# Designing a minibinder against HsaB

The target is HsaB, the reductase subunit of a flavin-dependent monooxygenase from Streptomyces.

Target sequence: MSHQIANRDVGRTIDEREFRTTMSRFASGLTIVAGLDKKGEPAGLTCQSFSSLSIEPPLILVCIGLGSGSWAQIEPTGRFGVSILAEEQKDICAALGRRAEDKFSSIPWRASPTGAVHIDGALATIDCRISAIHEAGDHIVVIGEVTDLSMREDGTPLLFFGGSFGKGAF

Starting binder sequence: GYEDISEEEAREVVEEALERAREAIDALGDRPVSIHEAWRILLDKLDELGIPYGFGLSRENFKFADRELREILREKRER

Predicted complex (target, then binder):
Amino acid sequence: MSHQIANRDVGRTIDEREFRTTMSRFASGLTIVAGLDKKGEPAGLTCQSFSSLSIEPPLILVCIGLGSGSWAQIEPTGRFGVSILAEEQKDICAALGRRAEDKFSSIPWRASPTGAVHIDGALATIDCRISAIHEAGDHIVVIGEVTDLSMREDGTPLLFFGGSFGKGAF
Amino acid sequence: GYEDISEEEAREVVEEALERAREAIDALGDRPVSIHEAWRILLDKLDELGIPYGFGLSRENFKFADRELREILREKRER
């Protein structure tokens, strides 16, 4: 019946620049994924690909590049934190994007009792236990089970749109 | 200094790390190795060769390494 339909796949190749420019039309907040490594030292990365996932059980996800050395330091502990950044915190993103061994020396951070690392002044912090990791292309999807939450009552988010930092009017 | 290495110097280290990662992956015998595990092995070799975990790879070196690791895994499955 539908043999002609199977022969009509005319999908096209998507190049990297087109992918990135198209995805940049989706505004997002920004987060820091961070934790203590096995030696008790902080490691972390900026993560735009964050989402809530489930209410029961309480889950979030983050998408992390396969080559993230910072995540490689965190993953063996099974624990990580997510800090949702405020508008005034864009310089933290710059600090974590640098090629440096000790990126946290200039960042105001603290550890939670579980070994999550949080950025002081963030709009919200989330403590997670790694629940699952799924490979997907050049990334992994890390599912975190939420074990603690905190938020600040004031402040506005750091936003990212079109490759630029921004702020919202609320 | 590793914060100041050039992209060309970084590529040379990535190439050496890939050779060591291939050897380590081969030493695991017949068990399957995922791309996530292979990247973990490569990152360990990069650290041993002077590119610490927190340094990060450029986009160009990431794409090169990812392609090479997938080829290593493909060859392993075909043996």
């Amino acid at each position: 019946m539908s043999h002609q339909i199977a022969n009509r796949d005319v999908g096209r190749t998507i190049d990297e620049r087109e992918f990135r420019t198209t995805m940049s039309r989706f505004a997002s907040g920004l987060t820091i994924v961070a934790g203590l490594d096995k030696k008790g030292e902080p490691a972390g990365l900026t993560c735009q690909s964050f989402s809530s996932l489930s209410i029961e059980p309480p889950l979030i996800l983050v998408c992390i590049g396969l080559g993230s050395g910072s995540w490689a330091q965190i993953e063996p502990t099974g624990r990580f934190g997510v800090s949702i950044l405020a508008e005034e915190q864009k310089d933290i993103c710059a600090a974590l994007g640098r090629r440096a061994e000790d990126k946290f020396s200039s960042i105001p951070w603290r550890a939670s009792p579980t070994g999550a690392v949080h950025i002081d002044g963030a709009l919200a912090t989330i403590d997670c236990r790694i629940s699952a990791i799924h490979e997907a292309g050049d990334h992994i999807v890390v599912i975190g089970e939420v074990t603690d939450l905190s938020m600040r009552e004031d402040g506005t988010p750091l936003l990212f749109f079109g490759g630029s930092f921004g702020k919202g009017a609320f | 200094g590793y914060e100041d290495i050039s992209e060309e110097e970084a590529r040379e280290v990535v190439e050496e790390a890939l050779e060591r990662a291939r050897e380590a992956i081969d030493a695991l015998g017949d068990r399957p190795v995922s791309i996530h595990e292979a990247w973990r092995i490569l990152l360990d070799k990069l650290d041993e060769l002077g590119i610490p975990y927190g340094f990060g790879l450029s986009r160009e070196n990431f794409k090169f390494a990812d392609r090479e690791l997938r080829e290593i895994l493909r060859e392993k499955r075909e043996r």

All structures and binding effects here are computed rather than measured, and may be mistaken.

## Trial 1: p.Asp66Asn

The swap p.Asp66Asn is worth a look, because it leaves predicted binding about level. In helix 3 of the binder, Asp66 only grazes target Leu66, and the neutral Asn adds just a brush with target Asp138. The starting design remains the incumbent, the best so far.

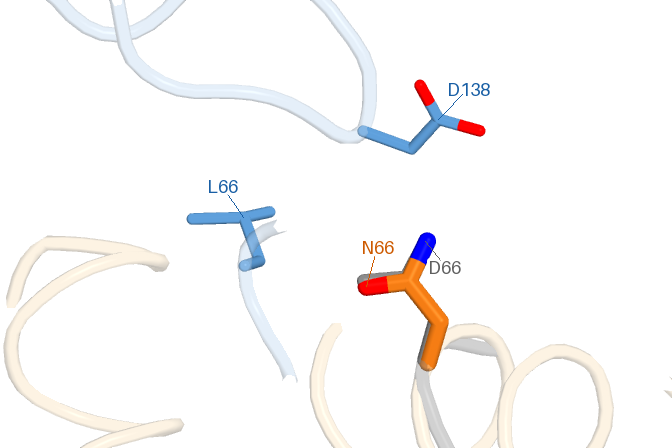
The p.Asp66Asn swap beside target Leu66 and Asp138, with the old side chain gray, the new one orange and target residues blue. Dashes in these pictures mark polar contacts in a single prediction; the discussion ignores those that don't recur across predictions.

## Trial 2: p.His36Ala/p.Tyr53Glu/p.Asp66Phe

The set p.His36Ala/p.Tyr53Glu/p.Asp66Phe is predicted to fall far behind the incumbent, and yields no reliable bound structure. Binder His36, in helix 2, normally nestles among target Leu66, Ile133, Glu135 and Ile140 and hydrogen-bonds to Glu75, which Ala could hardly reproduce. The binder also loses the Tyr53 loop ring that covers target Gly69, Ala72 and Gln73, so blame cannot be apportioned.

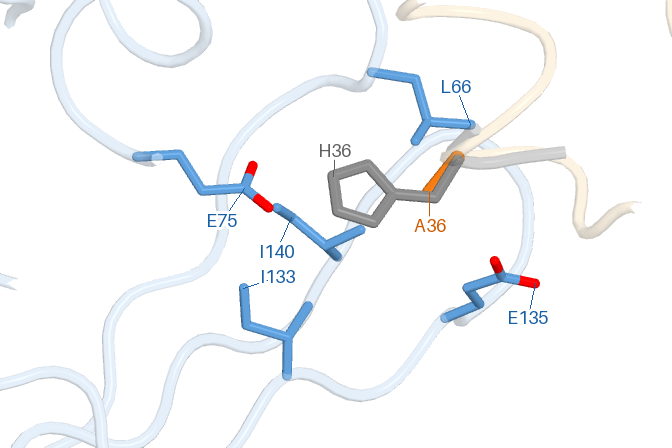
The p.His36Ala swap with target Leu66, Glu75, Ile133, Glu135 and Ile140.

## Trial 3: p.Ile35Ala/p.Arg70Leu

Versus the incumbent, p.Ile35Ala/p.Arg70Leu is predicted to be the weaker binder. Shortening binder Ile35 trades packing against target Leu66 and Glu135 for a backbone hydrogen bond to Glu135. Binder Leu70 cannot donate the hydrogen bond that Arg gives the backbone of target Gly137. Contacts gained elsewhere apparently fail to compensate.

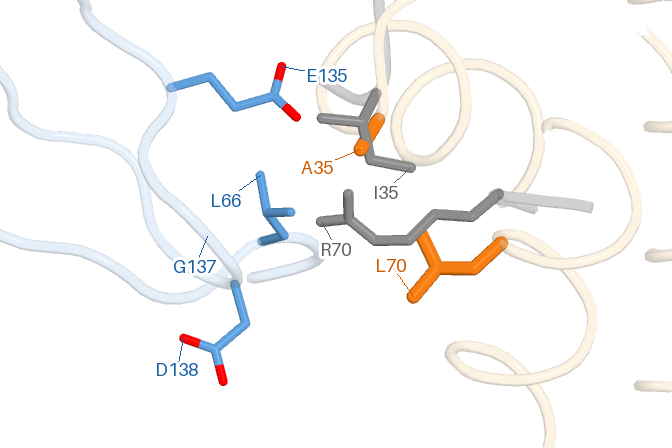
The p.Ile35Ala/p.Arg70Leu swaps with target Leu66, Glu135, Gly137 and Asp138.

## Trial 4: p.Tyr2Val/p.Ser34Glu/p.Arg59Lys

When p.Tyr2Val/p.Ser34Glu/p.Arg59Lys enters the incumbent, predicted binding is greatly weakened. Binder Ser34 hydrogen-bonds to target Glu135, whereas Glu sets one negative charge beside another, a plausible cause. Binder Lys59 keeps the salt bridge to target Glu16 but leaves Arg20, and binder Val2 gives up only a faint touch on target Glu101.

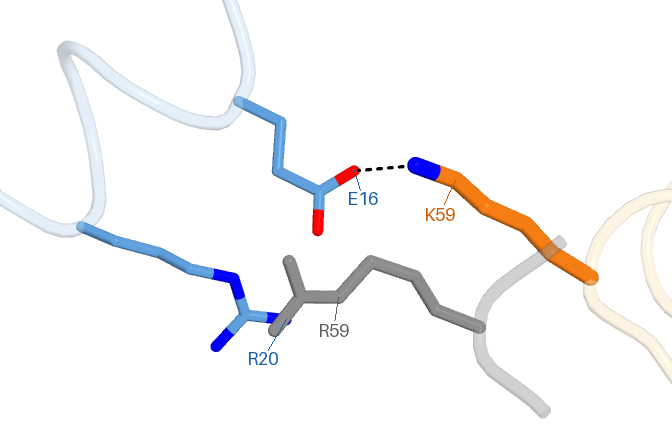
The p.Arg59Lys swap with target Glu16 and Arg20.

## Trial 5: p.Tyr53Phe/p.Phe55Leu/p.Arg59Phe

If the binder undergoes p.Tyr53Phe/p.Phe55Leu/p.Arg59Phe, its complex is expected to form far less readily. Binder Phe53 loses touch with target Ala72, while binder Leu55 still meets target Arg99. The clearest chemical loss is in helix 3, where binder Phe59 rests against target Glu16 but cannot pair with its charge.

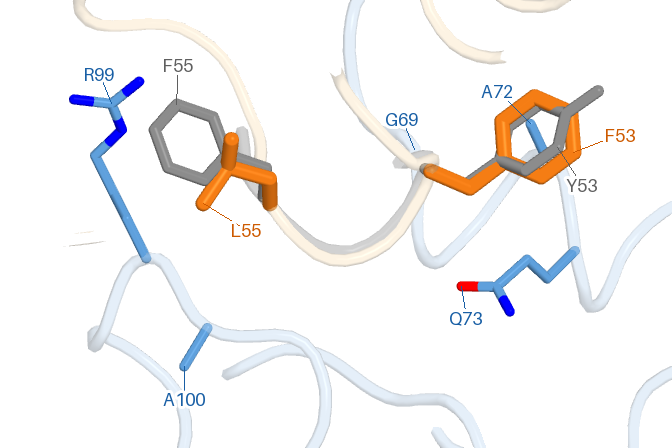
The p.Tyr53Phe/p.Phe55Leu swaps with target Gly69, Ala72, Gln73, Arg99 and Ala100.

## Trial 6: p.Glu3Lys/p.Lys63Gln/p.Arg70Lys

The set p.Glu3Lys/p.Lys63Gln/p.Arg70Lys merits a look, because it sharply impairs predicted binding. Each position disengages from the target: binder residue 3 from Arg99, residue 63 from its salt bridge with Glu16, and residue 70 from the Gly137 backbone. Lys preserves the charge of binder Arg70, but perhaps not its reach.

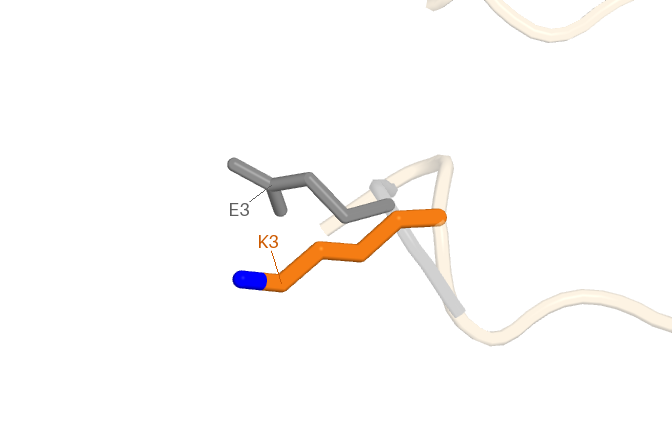
The p.Glu3Lys swap, with the old binder laid onto the new pose and no target residue near enough to draw.

## Trial 7: p.Arg40Val/p.Leu43Gly

Set against the incumbent, p.Arg40Val/p.Leu43Gly is predicted to underperform badly, with no trustworthy placement on the target. Val cannot make the hydrogen bond from binder Arg40 to the backbone of target Ala72. Gly removes the binder Leu43 side chain that covers target Gly67 and Gly69, and may also loosen helix 2.

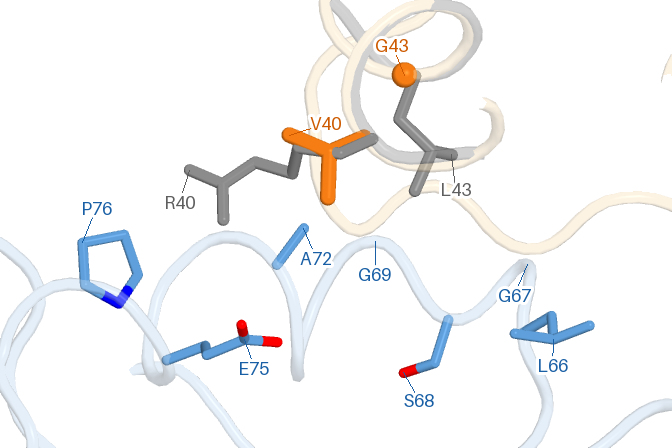
The p.Arg40Val/p.Leu43Gly variant laid onto the earlier pose, with target residues including Gly67, Gly69 and Ala72.

## Trial 8: p.Leu57Val

Compared with the incumbent, p.Leu57Val is modelled as an about equally good binder. Neither side chain at this binder loop position holds a lasting contact with the target, which probably explains the indifference. The incumbent stays.

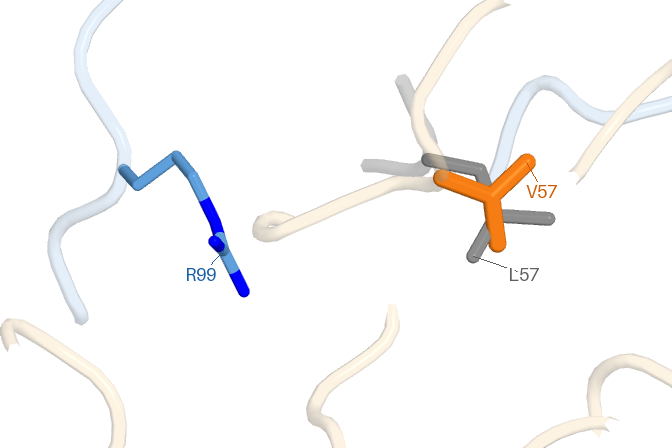
The p.Leu57Val swap with target Arg99.

## Trial 9: p.Gly54Ser/p.Asp66Asn

When p.Gly54Ser/p.Asp66Asn is introduced, predicted binding improves. Binder Ser54 keeps the loop's backbone hydrogen bond to target Lys103, and its hydroxyl adds one to the backbone of target Ala100. Since p.Asp66Asn alone made little difference, Ser54 is the likely source of the gain. Both swaps pass into the new incumbent.

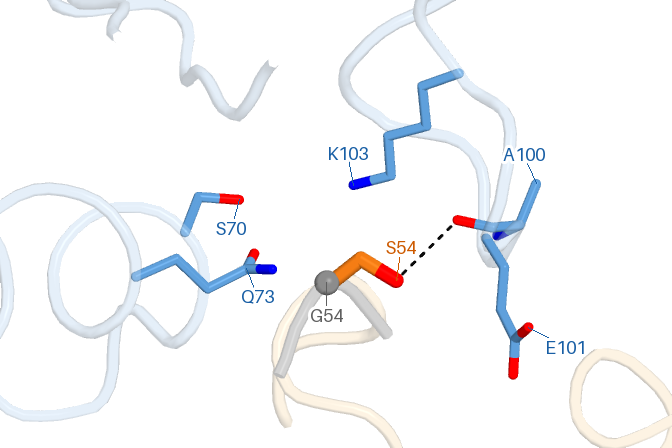
The p.Gly54Ser swap with target Ser70, Gln73, Ala100, Glu101 and Lys103.

## Trial 10: p.His36Arg/p.Arg40Tyr/p.Leu43Tyr

With p.His36Arg/p.Arg40Tyr/p.Leu43Tyr, the complex is expected to form much less readily. Binder Arg36 forms salt bridges with target Glu75 and Glu135, while binder Tyr40 replaces the incumbent's salt bridge to Glu75 with a hydrogen bond. Binder Tyr43 hydrogen-bonds to the backbone of target Gly67 and Gly69. These attractive contacts do not explain the drop, though the added bulk may fit poorly.

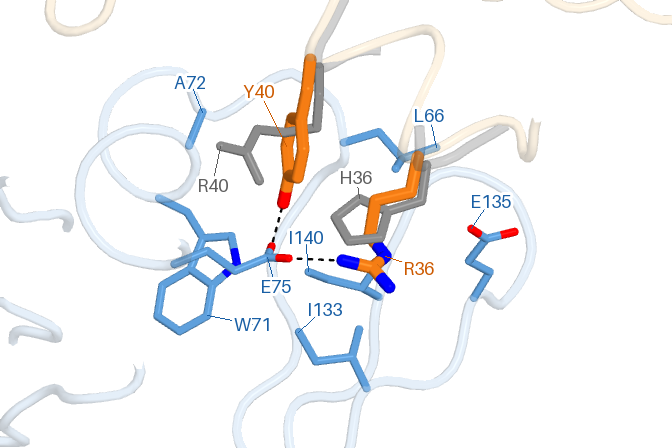
The p.His36Arg/p.Arg40Tyr swaps with target residues including Ala72, Glu75 and Glu135.

## Trial 11: p.Ala10Tyr

The swap p.Ala10Tyr deserves a look, because it improves predicted binding. In helix 1 of the binder, Ala10 makes no lasting target contact, but Tyr reaches target Arg99. Aromatic rings pair well with arginine's flat, charged end, which may account for the benefit. Tyr10 joins the incumbent.

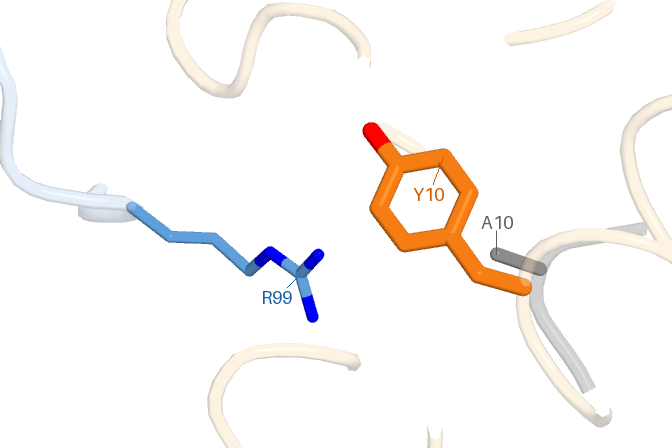
The p.Ala10Tyr swap with target Arg99.

## Trial 12: p.Ile35Leu/p.Ser54Asp/p.Arg59Met

The set p.Ile35Leu/p.Ser54Asp/p.Arg59Met is predicted to underperform the incumbent. Binder Leu35 still meets target Leu66, but binder Asp54 forfeits the hydrogen bond to target Ala100, and binder Met59 the salt bridge to target Glu16. Either polar loss could be responsible.

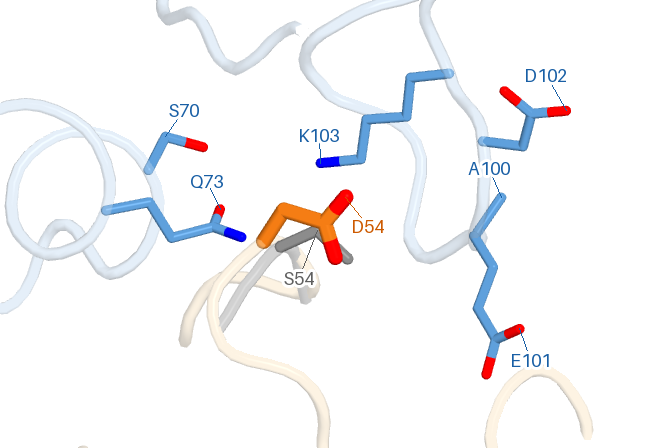
The p.Ser54Asp swap with target residues including Ala100, Glu101 and Lys103.

## Trial 13: p.Ile35Met/p.Lys63Tyr

Versus the incumbent, p.Ile35Met/p.Lys63Tyr is predicted to bind about equally well. Binder Met35 exchanges its packing for a backbone hydrogen bond to target Glu135, and binder Tyr63 leans on target Glu16 in place of a salt bridge. Neither original side chain seems indispensable, but the incumbent keeps both.

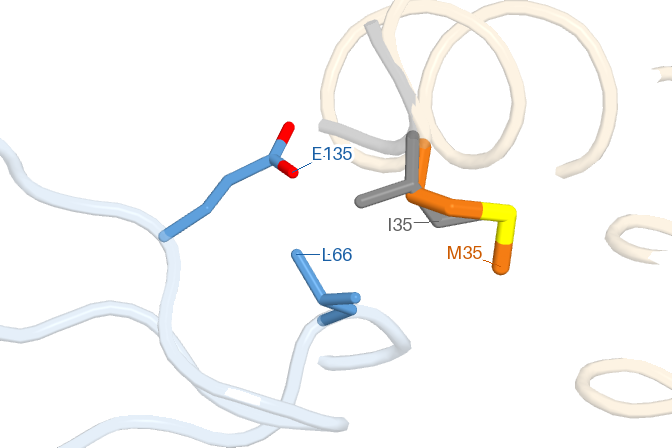
The p.Ile35Met swap with target Leu66 and Glu135.

## Trial 14: p.His36Met/p.Tyr53Thr/p.Lys63Ala

When p.His36Met/p.Tyr53Thr/p.Lys63Ala is introduced, predicted binding is severely weakened. Binder Met36 retains much of the packing but loses the hydrogen bonds to target Glu75 and Glu135, and binder Ser34 also releases Glu135. Binder Thr53 gains a hydrogen bond to target Gln73, while binder Ala63 leaves target Glu16. Since that salt bridge seemed dispensable in trial 13, position 36 is a stronger suspect, though untested alone.

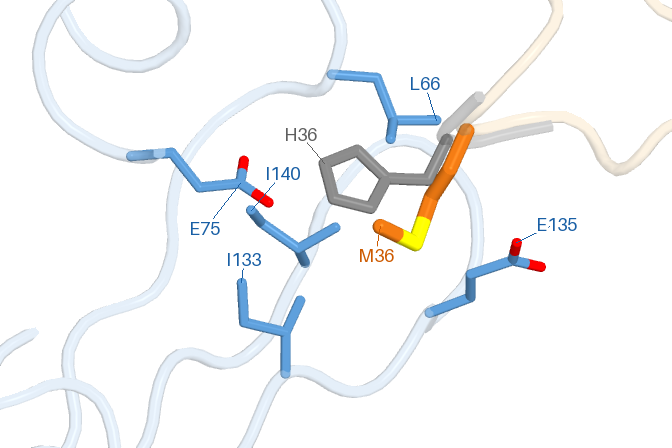
The p.His36Met swap with target Leu66, Glu75, Ile133, Glu135 and Ile140.

## Trial 15: p.Arg40Lys/p.Asp47Glu/p.Tyr53Leu

If the binder undergoes p.Arg40Lys/p.Asp47Glu/p.Tyr53Leu, its complex is expected to form more readily. Binder Lys40 leaves target Ala72 but keeps the salt bridge to Glu75, and binder position 47 remains out of contact. Binder Leu53 still covers target Gly69 and Gln73 and adds a backbone-to-backbone hydrogen bond with Ser70, while binder Ser54 now meets target Glu101. The loop may be seating better, but no swap is isolated. All three enter the incumbent.

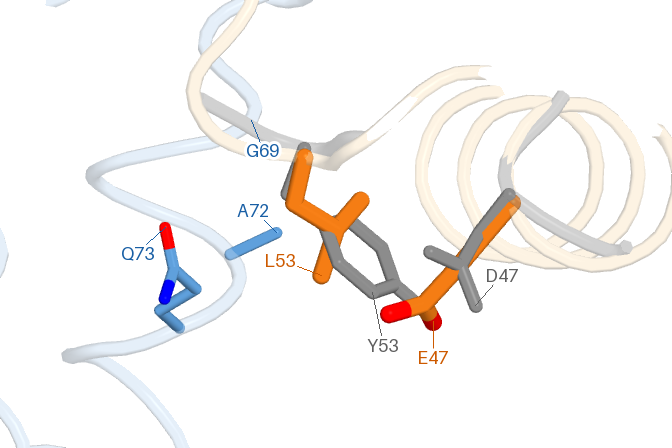
The p.Tyr53Leu/p.Asp47Glu swaps with target Gly69, Ala72 and Gln73.

## Trial 16: p.Leu43Tyr

The swap p.Leu43Tyr is worth a look, because it greatly impairs predicted binding. Binder Tyr43 hydrogen-bonds to the backbone of target Gly67 and Gly69 and extends to Ser68 and Ala72, while binder Ser54 loses target Glu101. The contacts alone hardly explain so large a fall; perhaps the ring crowds this loop. The same swap may have contributed in trial 10.

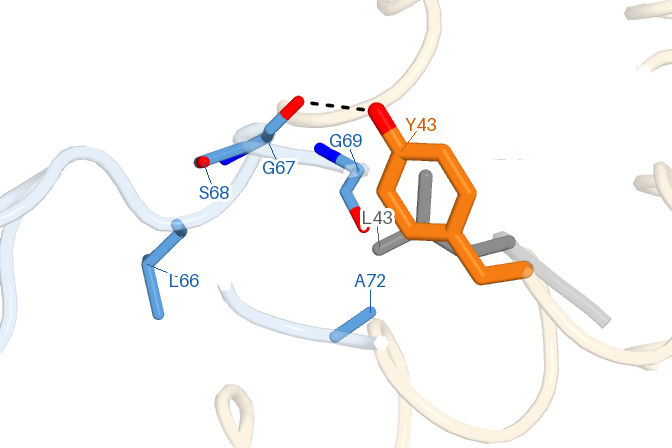
The p.Leu43Tyr swap with target Leu66, Gly67, Ser68, Gly69 and Ala72.

## The resulting design

The best design is the incumbent from trial 15, carrying p.Ala10Tyr/p.Arg40Lys/p.Asp47Glu/p.Tyr53Leu/p.Gly54Ser/p.Asp66Asn. It is predicted to bind far better than the start, with a confidently modelled interface.

Final binder sequence: GYEDISEEEYREVVEEALERAREAIDALGDRPVSIHEAWKILLDKLEELGIPLSFGLSRENFKFANRELREILREKRER

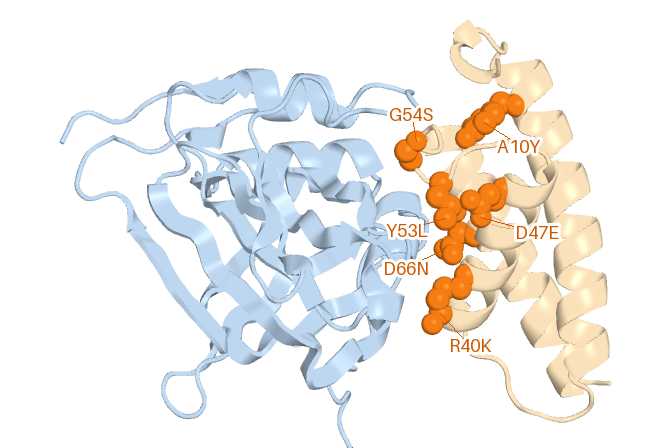
The whole final complex, with the target pale blue, the binder pale orange and side chains that differ from the start as orange spheres.

## What this target wants from a binder

The predictions favor a helix 2 that combines packing with polar pairing. Binder His36 lies against target Ile133 and Ile140 while hydrogen-bonding to Glu75 and Glu135, supported by binder Ser34 and a positive residue at 40. Binder Trp39 and Phe62, never varied, cover target Leu66 and Gly67, and a moderate hydrophobe, Leu43, suits the target's Gly67–Gly69 loop.

They also favor Leu53 and a small hydrogen-bond donor, Ser54, in the binder's loop, and an aromatic Tyr10 joining binder Glu7 and Phe55 around target Arg99. In helix 3, binder Arg59 pairs with target Glu16, and binder Arg70 with the Gly137 backbone. Binder positions 35, 57, 63 and 66 appear to allow some variation.

The clearest thing to avoid is Tyr at binder position 43, despite its extra hydrogen bonds. On the less direct evidence of combined swaps, the predictions also disfavor acids at binder positions 34 and 54, stripping the side chains at 40 and 43, and replacing His36, Arg59 or Arg70.